# Mutating a nanobody against a Bacteroidota histidine kinase

Target, a histidine kinase from Bacteroidota: MKCSILIVEDNFIIQMFLEEILLGCGEHTVKTANNAAKALQVLEDFKPHVILMDIGIGPGLDGIEVAEIIKEKYNIPIVFLTGNSDQATIVRAHKADPIHFIFKPIDECKLLTEFAVIEEKLVELSFM

Starting nanobody, numbered sequentially along the chain: QVQLQESGGGLVQAGGSLRLSCTTSGLTSRIKGYSWFRQAPGEEREFVGAIRRRDGTTDYADSVKGRFTISRDNAKNTFYLQMNSLKTEDTAVYYCAATILRRRGREPYITYWGQGTQVTVSS

Predicted structure:
Amino acid sequence: MKCSILIVEDNFIIQMFLEEILLGCGEHTVKTANNAAKALQVLEDFKPHVILMDIGIGPGLDGIEVAEIIKEKYNIPIVFLTGNSDQATIVRAHKADPIHFIFKPIDECKLLTEFAVIEEKLVELSFM
Amino acid sequence: QVQLQESGGGLVQAGGSLRLSCTTSGLTSRIKGYSWFRQAPGEEREFVGAIRRRDGTTDYADSVKGRFTISRDNAKNTFYLQMNSLKTEDTAVYYCAATILRRRGREPYITYWGQGTQVTVSS
Repeated sequence: MKCSILIVEDNFIIQMFLEEILLGCGEHTVKTANNAAKALQVLEDFKPHVILMDIGIGPGLDGIEVAEIIKEKYNIPIVFLTGNSDQATIVRAHKADPIHFIFKPIDECKLLTEFAVIEEKLVELSFM
Repeated sequence: QVQLQESGGGLVQAGGSLRLSCTTSGLTSRIKGYSWFRQAPGEEREFVGAIRRRDGTTDYADSVKGRFTISRDNAKNTFYLQMNSLKTEDTAVYYCAATILRRRGREPYITYWGQGTQVTVSS
């Protein structure tokens, strides 16, 4: 399947890993952002089918707050990437109505498996 | 394995320019990303910038955007950090790094580091 993907992740190594694996598994288009401002800037002229959003980005707004802003302006499904969050953070993340969670650590096998599930959800929910 | 060696550090006046080089050897064809970090005395190592091998996409810390440029020369297995409009706060030990993606193991990637080169920006 061919997807357009925005990755929002402030750690360059993790960001590069996710991009390389996703580009290698299909004819996907991948763009990246390392903070909230860059993510919103990219969305001005790139319309992804899905956003992979790390919850723990930057100083300032976290990934959940950025996802809420994005949902006010755009109809783009959100997938959260999260390390290990307490119950309150997970409850807060669910209120942003994501289509999926991927829990860190993320290796190649897990990313490919989780992204196959994400692709199925995008089709089932008529985003693709 | 990848070995990295920085060169080009030194003393420069504020407003000046300096170009750092990082020569890579070993399993260089497996490198997916090239990056620069720096560490000032008493501080943690901070990201400066990076360049993707696949398509040359770059990323920079906000503190250096517009002043620093990363480039590479694959024929020489070397990548560079061009530093312009240097400020005294750019004084640090600069480290180059190269990242290989791992197909198996506990970590999905491994980063190899150079030994560091001192950059001192005087007022």

All structures and outcomes here are computed predictions, plausible but untested by experiment.

## Design 1: L101F

L101F appears to improve predicted binding to the target. In CDR3, Leu101 lies against the target's Phe17 and Glu20. Phenylalanine keeps both and reaches target Met16, probably because its broader ring covers more of this greasy stretch of helix. The binder's Lys32 also gains a salt bridge to target Glu20. This becomes the working design.

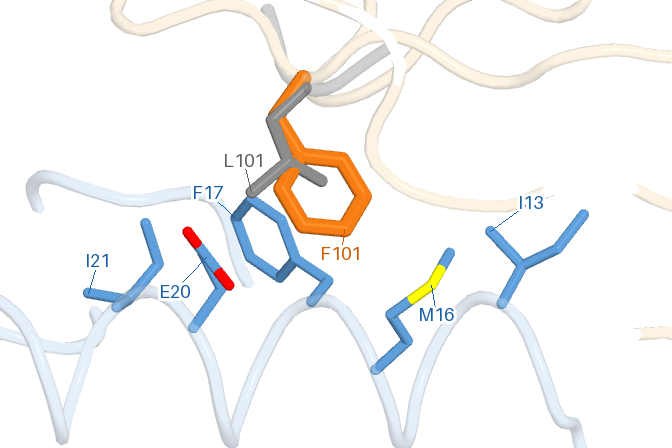
L101F beside target Met16, Phe17 and Glu20, with the old side chain gray, the new one orange and target residues blue. The close-ups each come from a single predicted structure, whose polar contacts are dashed; the discussion ignores those that don't recur across predictions.

## Design 2: I51V+F101V

With I51V+F101V engineered in, the target is expected to find the binder a far looser partner. Ile51 in CDR2 only grazes target Phe12, whereas Phe101 covers target Met16, Phe17 and Glu20. The variant cannot be placed reliably. I suspect valine is too short at 101, though either mutation could contribute. Neither is kept.

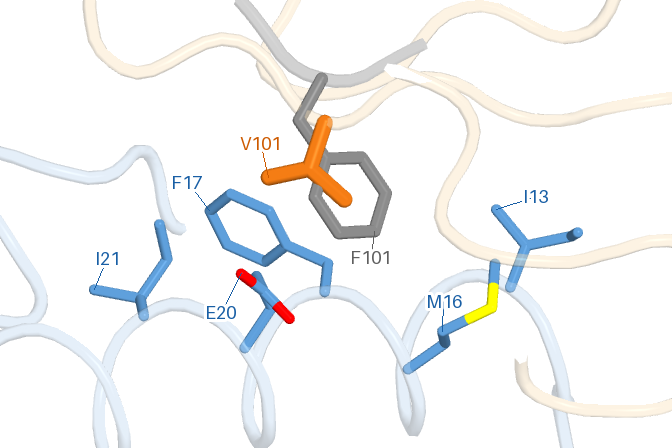
F101V with target Met16, Phe17 and Glu20.

## Design 3: G33A+I110R

In the G33A+I110R variant, the modelled interaction is roughly preserved. The new methyl at CDR1 position 33 rests on target Met16, which glycine hardly reaches, while CDR3 position 110 makes no lasting contact either way. Elsewhere, binder Arg52 trades a hydrogen bond to target Gln15 for a salt bridge to Glu20, and binder Thr99 leaves target Met16. Gains and losses may cancel, and the working design stands.

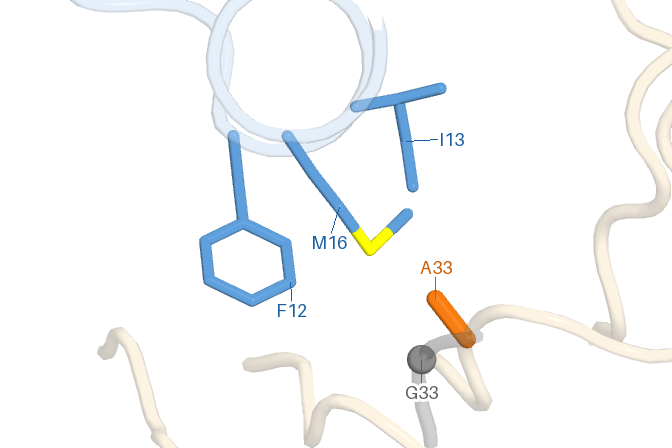
G33A with target Phe12, Ile13 and Met16.

## Design 4: P108I

P108I likely makes the binder looser than the working design, by prediction. Both side chains at this CDR3 position meet target Phe17 and Asp107, so contacts don't explain the loss. Proline's ring may hold the loop in a useful shape, and Pro108 stays.

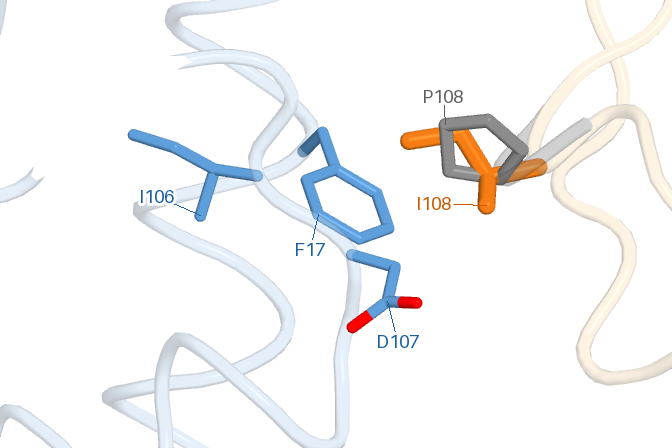
P108I with target Phe17, Ile106 and Asp107.

## Design 5: R102L+G105S

As modelled, R102L+G105S renders the binder stickier toward the target. The contacts say little about why: neither residue at 102 engages the target steadily, and Ser105 merely brushes target Asp107, where glycine makes no stable contact. An effect on the shape of CDR3 is possible. Both mutations join the working design.

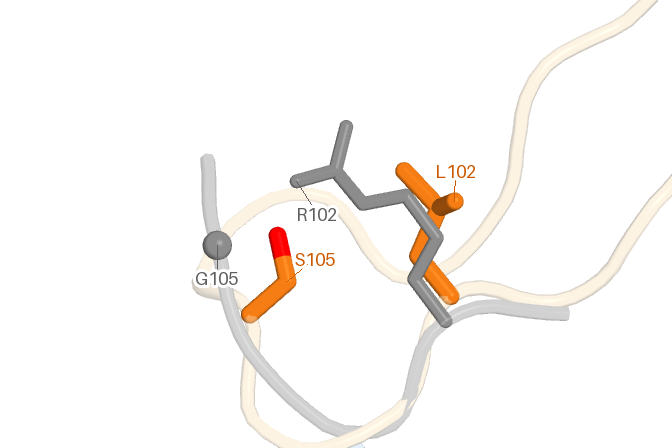
G105S and R102L, with no target residue near enough to draw.

## Design 6: F101M+Y109M

F101M+Y109M appears to impair computed binding. Position 101 gives up target Met16, Phe17 and Glu20 for Ile21. Further along CDR3, position 109 keeps target Ile13 and Phe17 but exchanges Ile14 for Met16. Binder Arg54 picks up target Leu23. Flexible methionines probably fit this surface less well than flat, rigid rings, although the blame cannot be divided. Both aromatics stay.

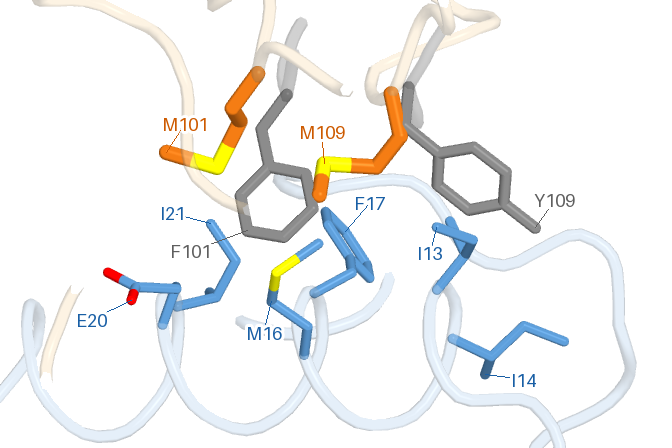
Y109M and F101M with target Ile13, Ile14, Met16, Phe17, Glu20 and Ile21.

## Design 7: F101Y

If F101Y is introduced, the target is predicted to find the binder a much looser partner. Only a hydroxyl is added to the ring that lies on target Met16, Phe17 and Glu20, yet no trustworthy complex emerges. There may be no room for it, or it may be buried without a hydrogen-bonding partner. Phe101 is retained.

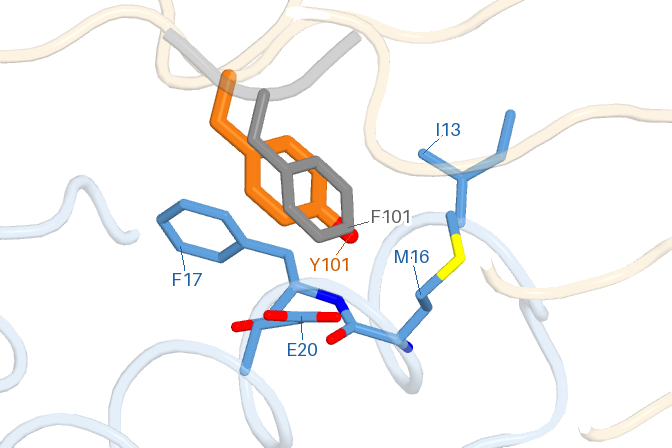
F101Y with target Ile13, Met16, Phe17 and Glu20.

## Design 8: R52A+R106S

In the R52A+R106S variant, the predicted interaction is strengthened. In CDR2, Ala52 still touches target Phe12 and Met16 but lacks arginine's hydrogen bond to Gln15 and salt bridge to Glu19. In CDR3, Ser106 replaces a salt bridge to target Asp107 with a glancing contact. Framework Phe47 also loses target Phe12.

Salt bridges can cost as much in desolvation and side-chain freedom as they return, which may be why these are dispensable. Both mutations are carried forward, their separate shares unknown.

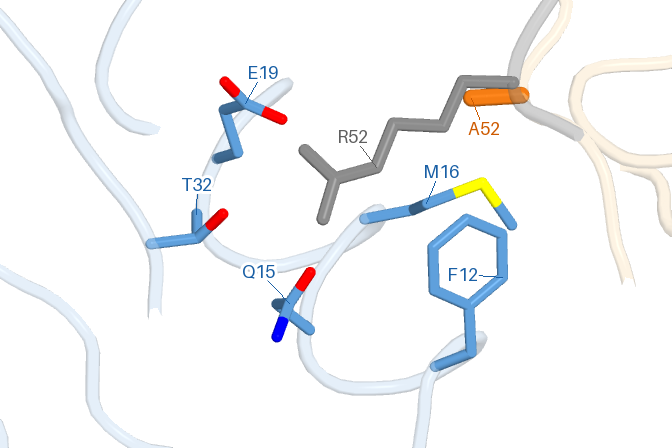
R52A with target Phe12, Gln15, Met16 and Glu19.

## Design 9: R104G

R104G is expected to make the binder neither tighter nor looser than the working design. This CDR3 residue hydrogen-bonds to target Glu108 through the backbone, and glycine does the same, so the side chain seems to matter little. The mutation is not adopted.

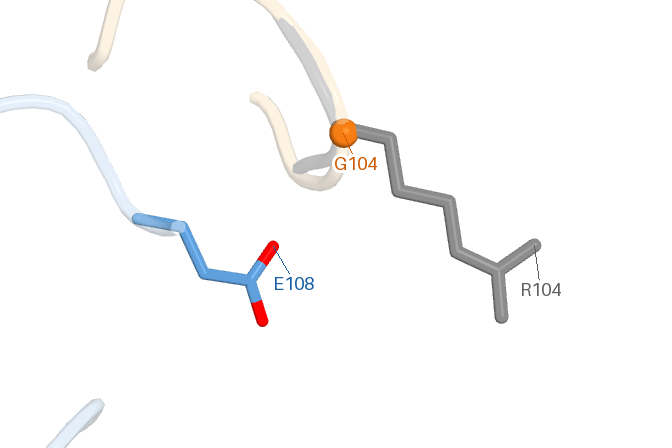
R104G with target Glu108.

## Design 10: Y109S

In the prediction, Y109S renders the binder far less sticky. Tyr109 lies across target Ile13 and Ile14, whereas serine scarcely reaches Ile13. As a lone mutation, this argues that covering those isoleucines takes a large, mostly nonpolar side chain. Tyr109 stays.

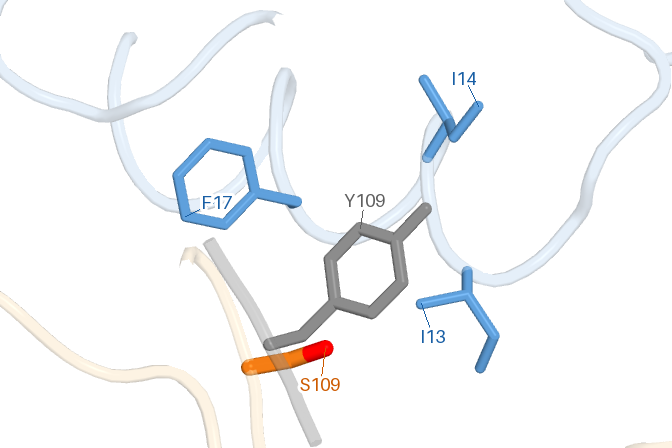
Y109S with target Ile13, Ile14 and Phe17.

## Design 11: A52G+F101L

A52G+F101L appears to impair modelled binding severely. It removes the methyl facing target Phe12 and Met16, along with the ring on target Met16, Phe17 and Glu20, and the binder no longer docks convincingly. Leu101 is tolerated in the starting design, so the collapse may reflect Gly52 or the trimming of both sites together. Neither is kept.

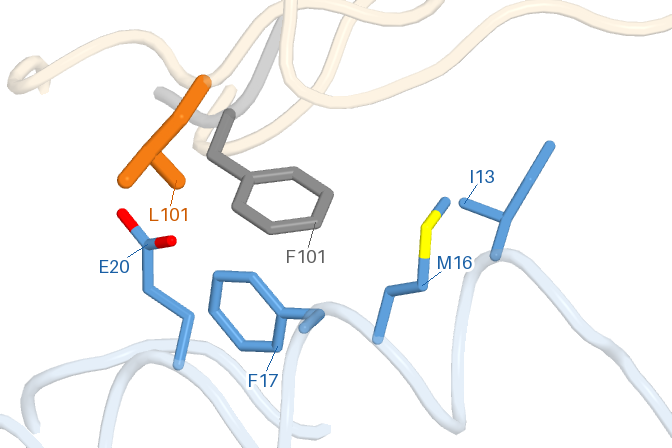
F101L laid onto the earlier design's pose, with target Met16, Phe17 and Glu20.

## Design 12: T58F+P108W

With T58F+P108W built in, the target is expected to find the binder a far looser partner. CDR2 position 58 only skims target Phe12 either way. Trp108 keeps proline's contact with target Phe17 and adds target Ile14, Lys104 and Ile106, but the binder shifts. Its Ala52 leaves target Phe12, and its Arg54 and Asp55 part from target Glu19, ending a salt bridge and a repulsion, respectively. The indole may be levering CDR2 away, though it is not tested alone. The working design stands.

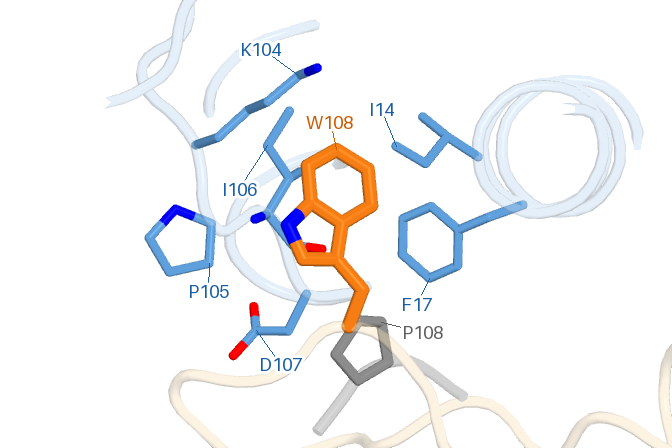
P108W with target Ile14, Phe17, Lys104 and Ile106.

## Design 13: A52R+S105G

In the A52R+S105G variant, the computed interaction is weakened. Arg52 recovers its bonds to target Gln15 and Glu19, and binder Lys32 gains target Met16. However, Gly105 loses the light touch on target Asp107, and binder Arg103 loses its packing and salt bridge with target Glu108. Either reversion could be responsible, and neither is adopted.

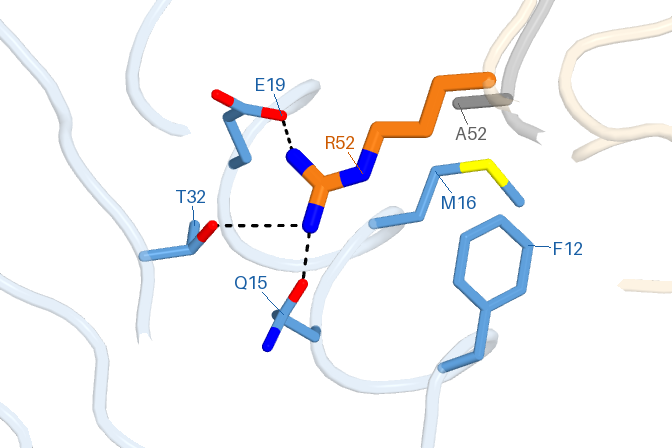
A52R with target Phe12, Gln15, Met16 and Glu19.

## Design 14: G33N

G33N is predicted to make the binder much looser than the working design. Where glycine just grazes target Met16, asparagine presses on both Met16 and Phe12, and binder Ala52 loses target Phe12. A polar amide probably crowds this hydrophobic spot and is costly to bury. It is not kept.

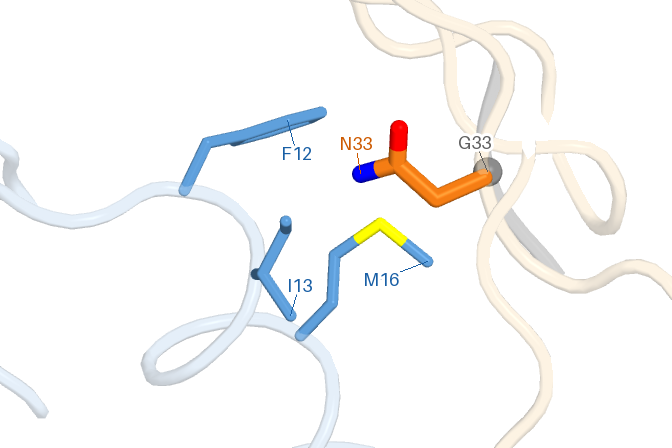
G33N with target Phe12, Ile13 and Met16.

## Design 15: K32S

As computed, K32S renders the binder less sticky. Lys32 in CDR1 lies along target Glu20 and forms a salt bridge with it. Serine, short and neutral, only brushes target Met16 and Glu20. This charge pair seems worth its cost, and Lys32 stays.

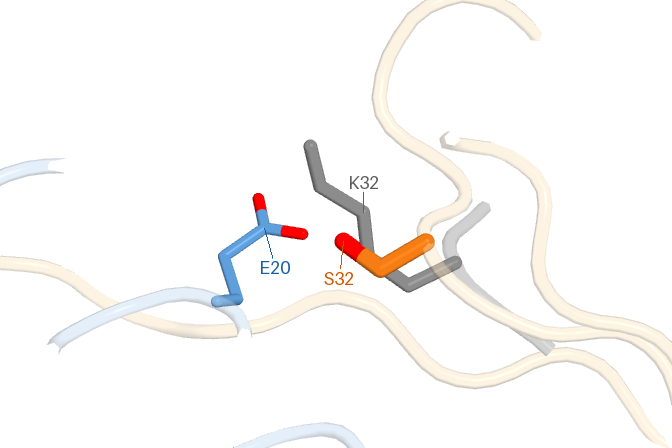
K32S with target Glu20.

## Design 16: G33A

G33A appears to improve predicted binding. Alanine turns glycine's marginal contact with target Met16 into real packing, presumably without asparagine's crowding, and binder Asp55 no longer sits near the like charge of target Glu19. In design 3, a benefit may have been masked by I110R or by the different background, which includes Arg52. G33A joins the working design.

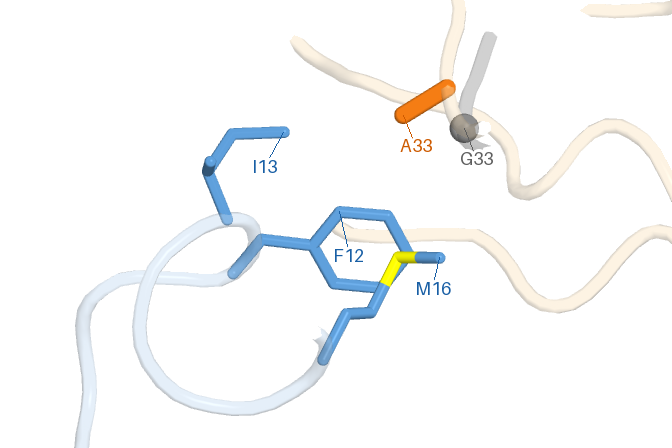
G33A with target Phe12, Ile13 and Met16.

## G33A+R52A+L101F+R102L+G105S+R106S

Design 16, carrying these mutations, is the best overall. It is predicted to bind far better than the starting nanobody, with a confidently modelled interface.

Final sequence: QVQLQESGGGLVQAGGSLRLSCTTSGLTSRIKAYSWFRQAPGEEREFVGAIARRDGTTDYADSVKGRFTISRDNAKNTFYLQMNSLKTEDTAVYYCAATIFLRRSSEPYITYWGQGTQVTVSS

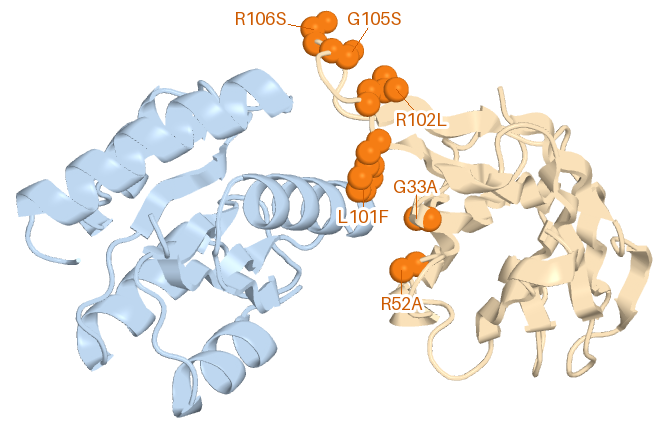
The whole final complex, with the target pale blue, the binder pale orange and the side chains that differ from the start as orange spheres.

## What this target wants from a binder

The predictions favor close hydrophobic cover of the target helix bearing Phe12, Ile13, Ile14, Met16 and Phe17. CDR3 supplies much of it through Phe101, Pro108 and Tyr109, helped by Thr99. In CDR1 and CDR2, the favored design has small side chains, Ala33 and Ala52, against target Met16, while binder Ala50, Ala52, Thr57 and Asp59 surround target Phe12.

Among polar contacts, the predictions favor binder Lys32 paired with target Glu20. The best design also holds target Glu108 through binder Arg103 and a backbone hydrogen bond at position 104, and it does without the salt bridges from binder positions 52 and 106.

On the binder, the predictions argue against tyrosine or aliphatic residues at 101, serine at 32 or 109, asparagine at 33, and bulkier replacements for Pro108. Glycine at 52 and methionine at 109 are suspect too, though each is seen only alongside another mutation. Extra contacts are no sure gain, especially when they displace existing ones.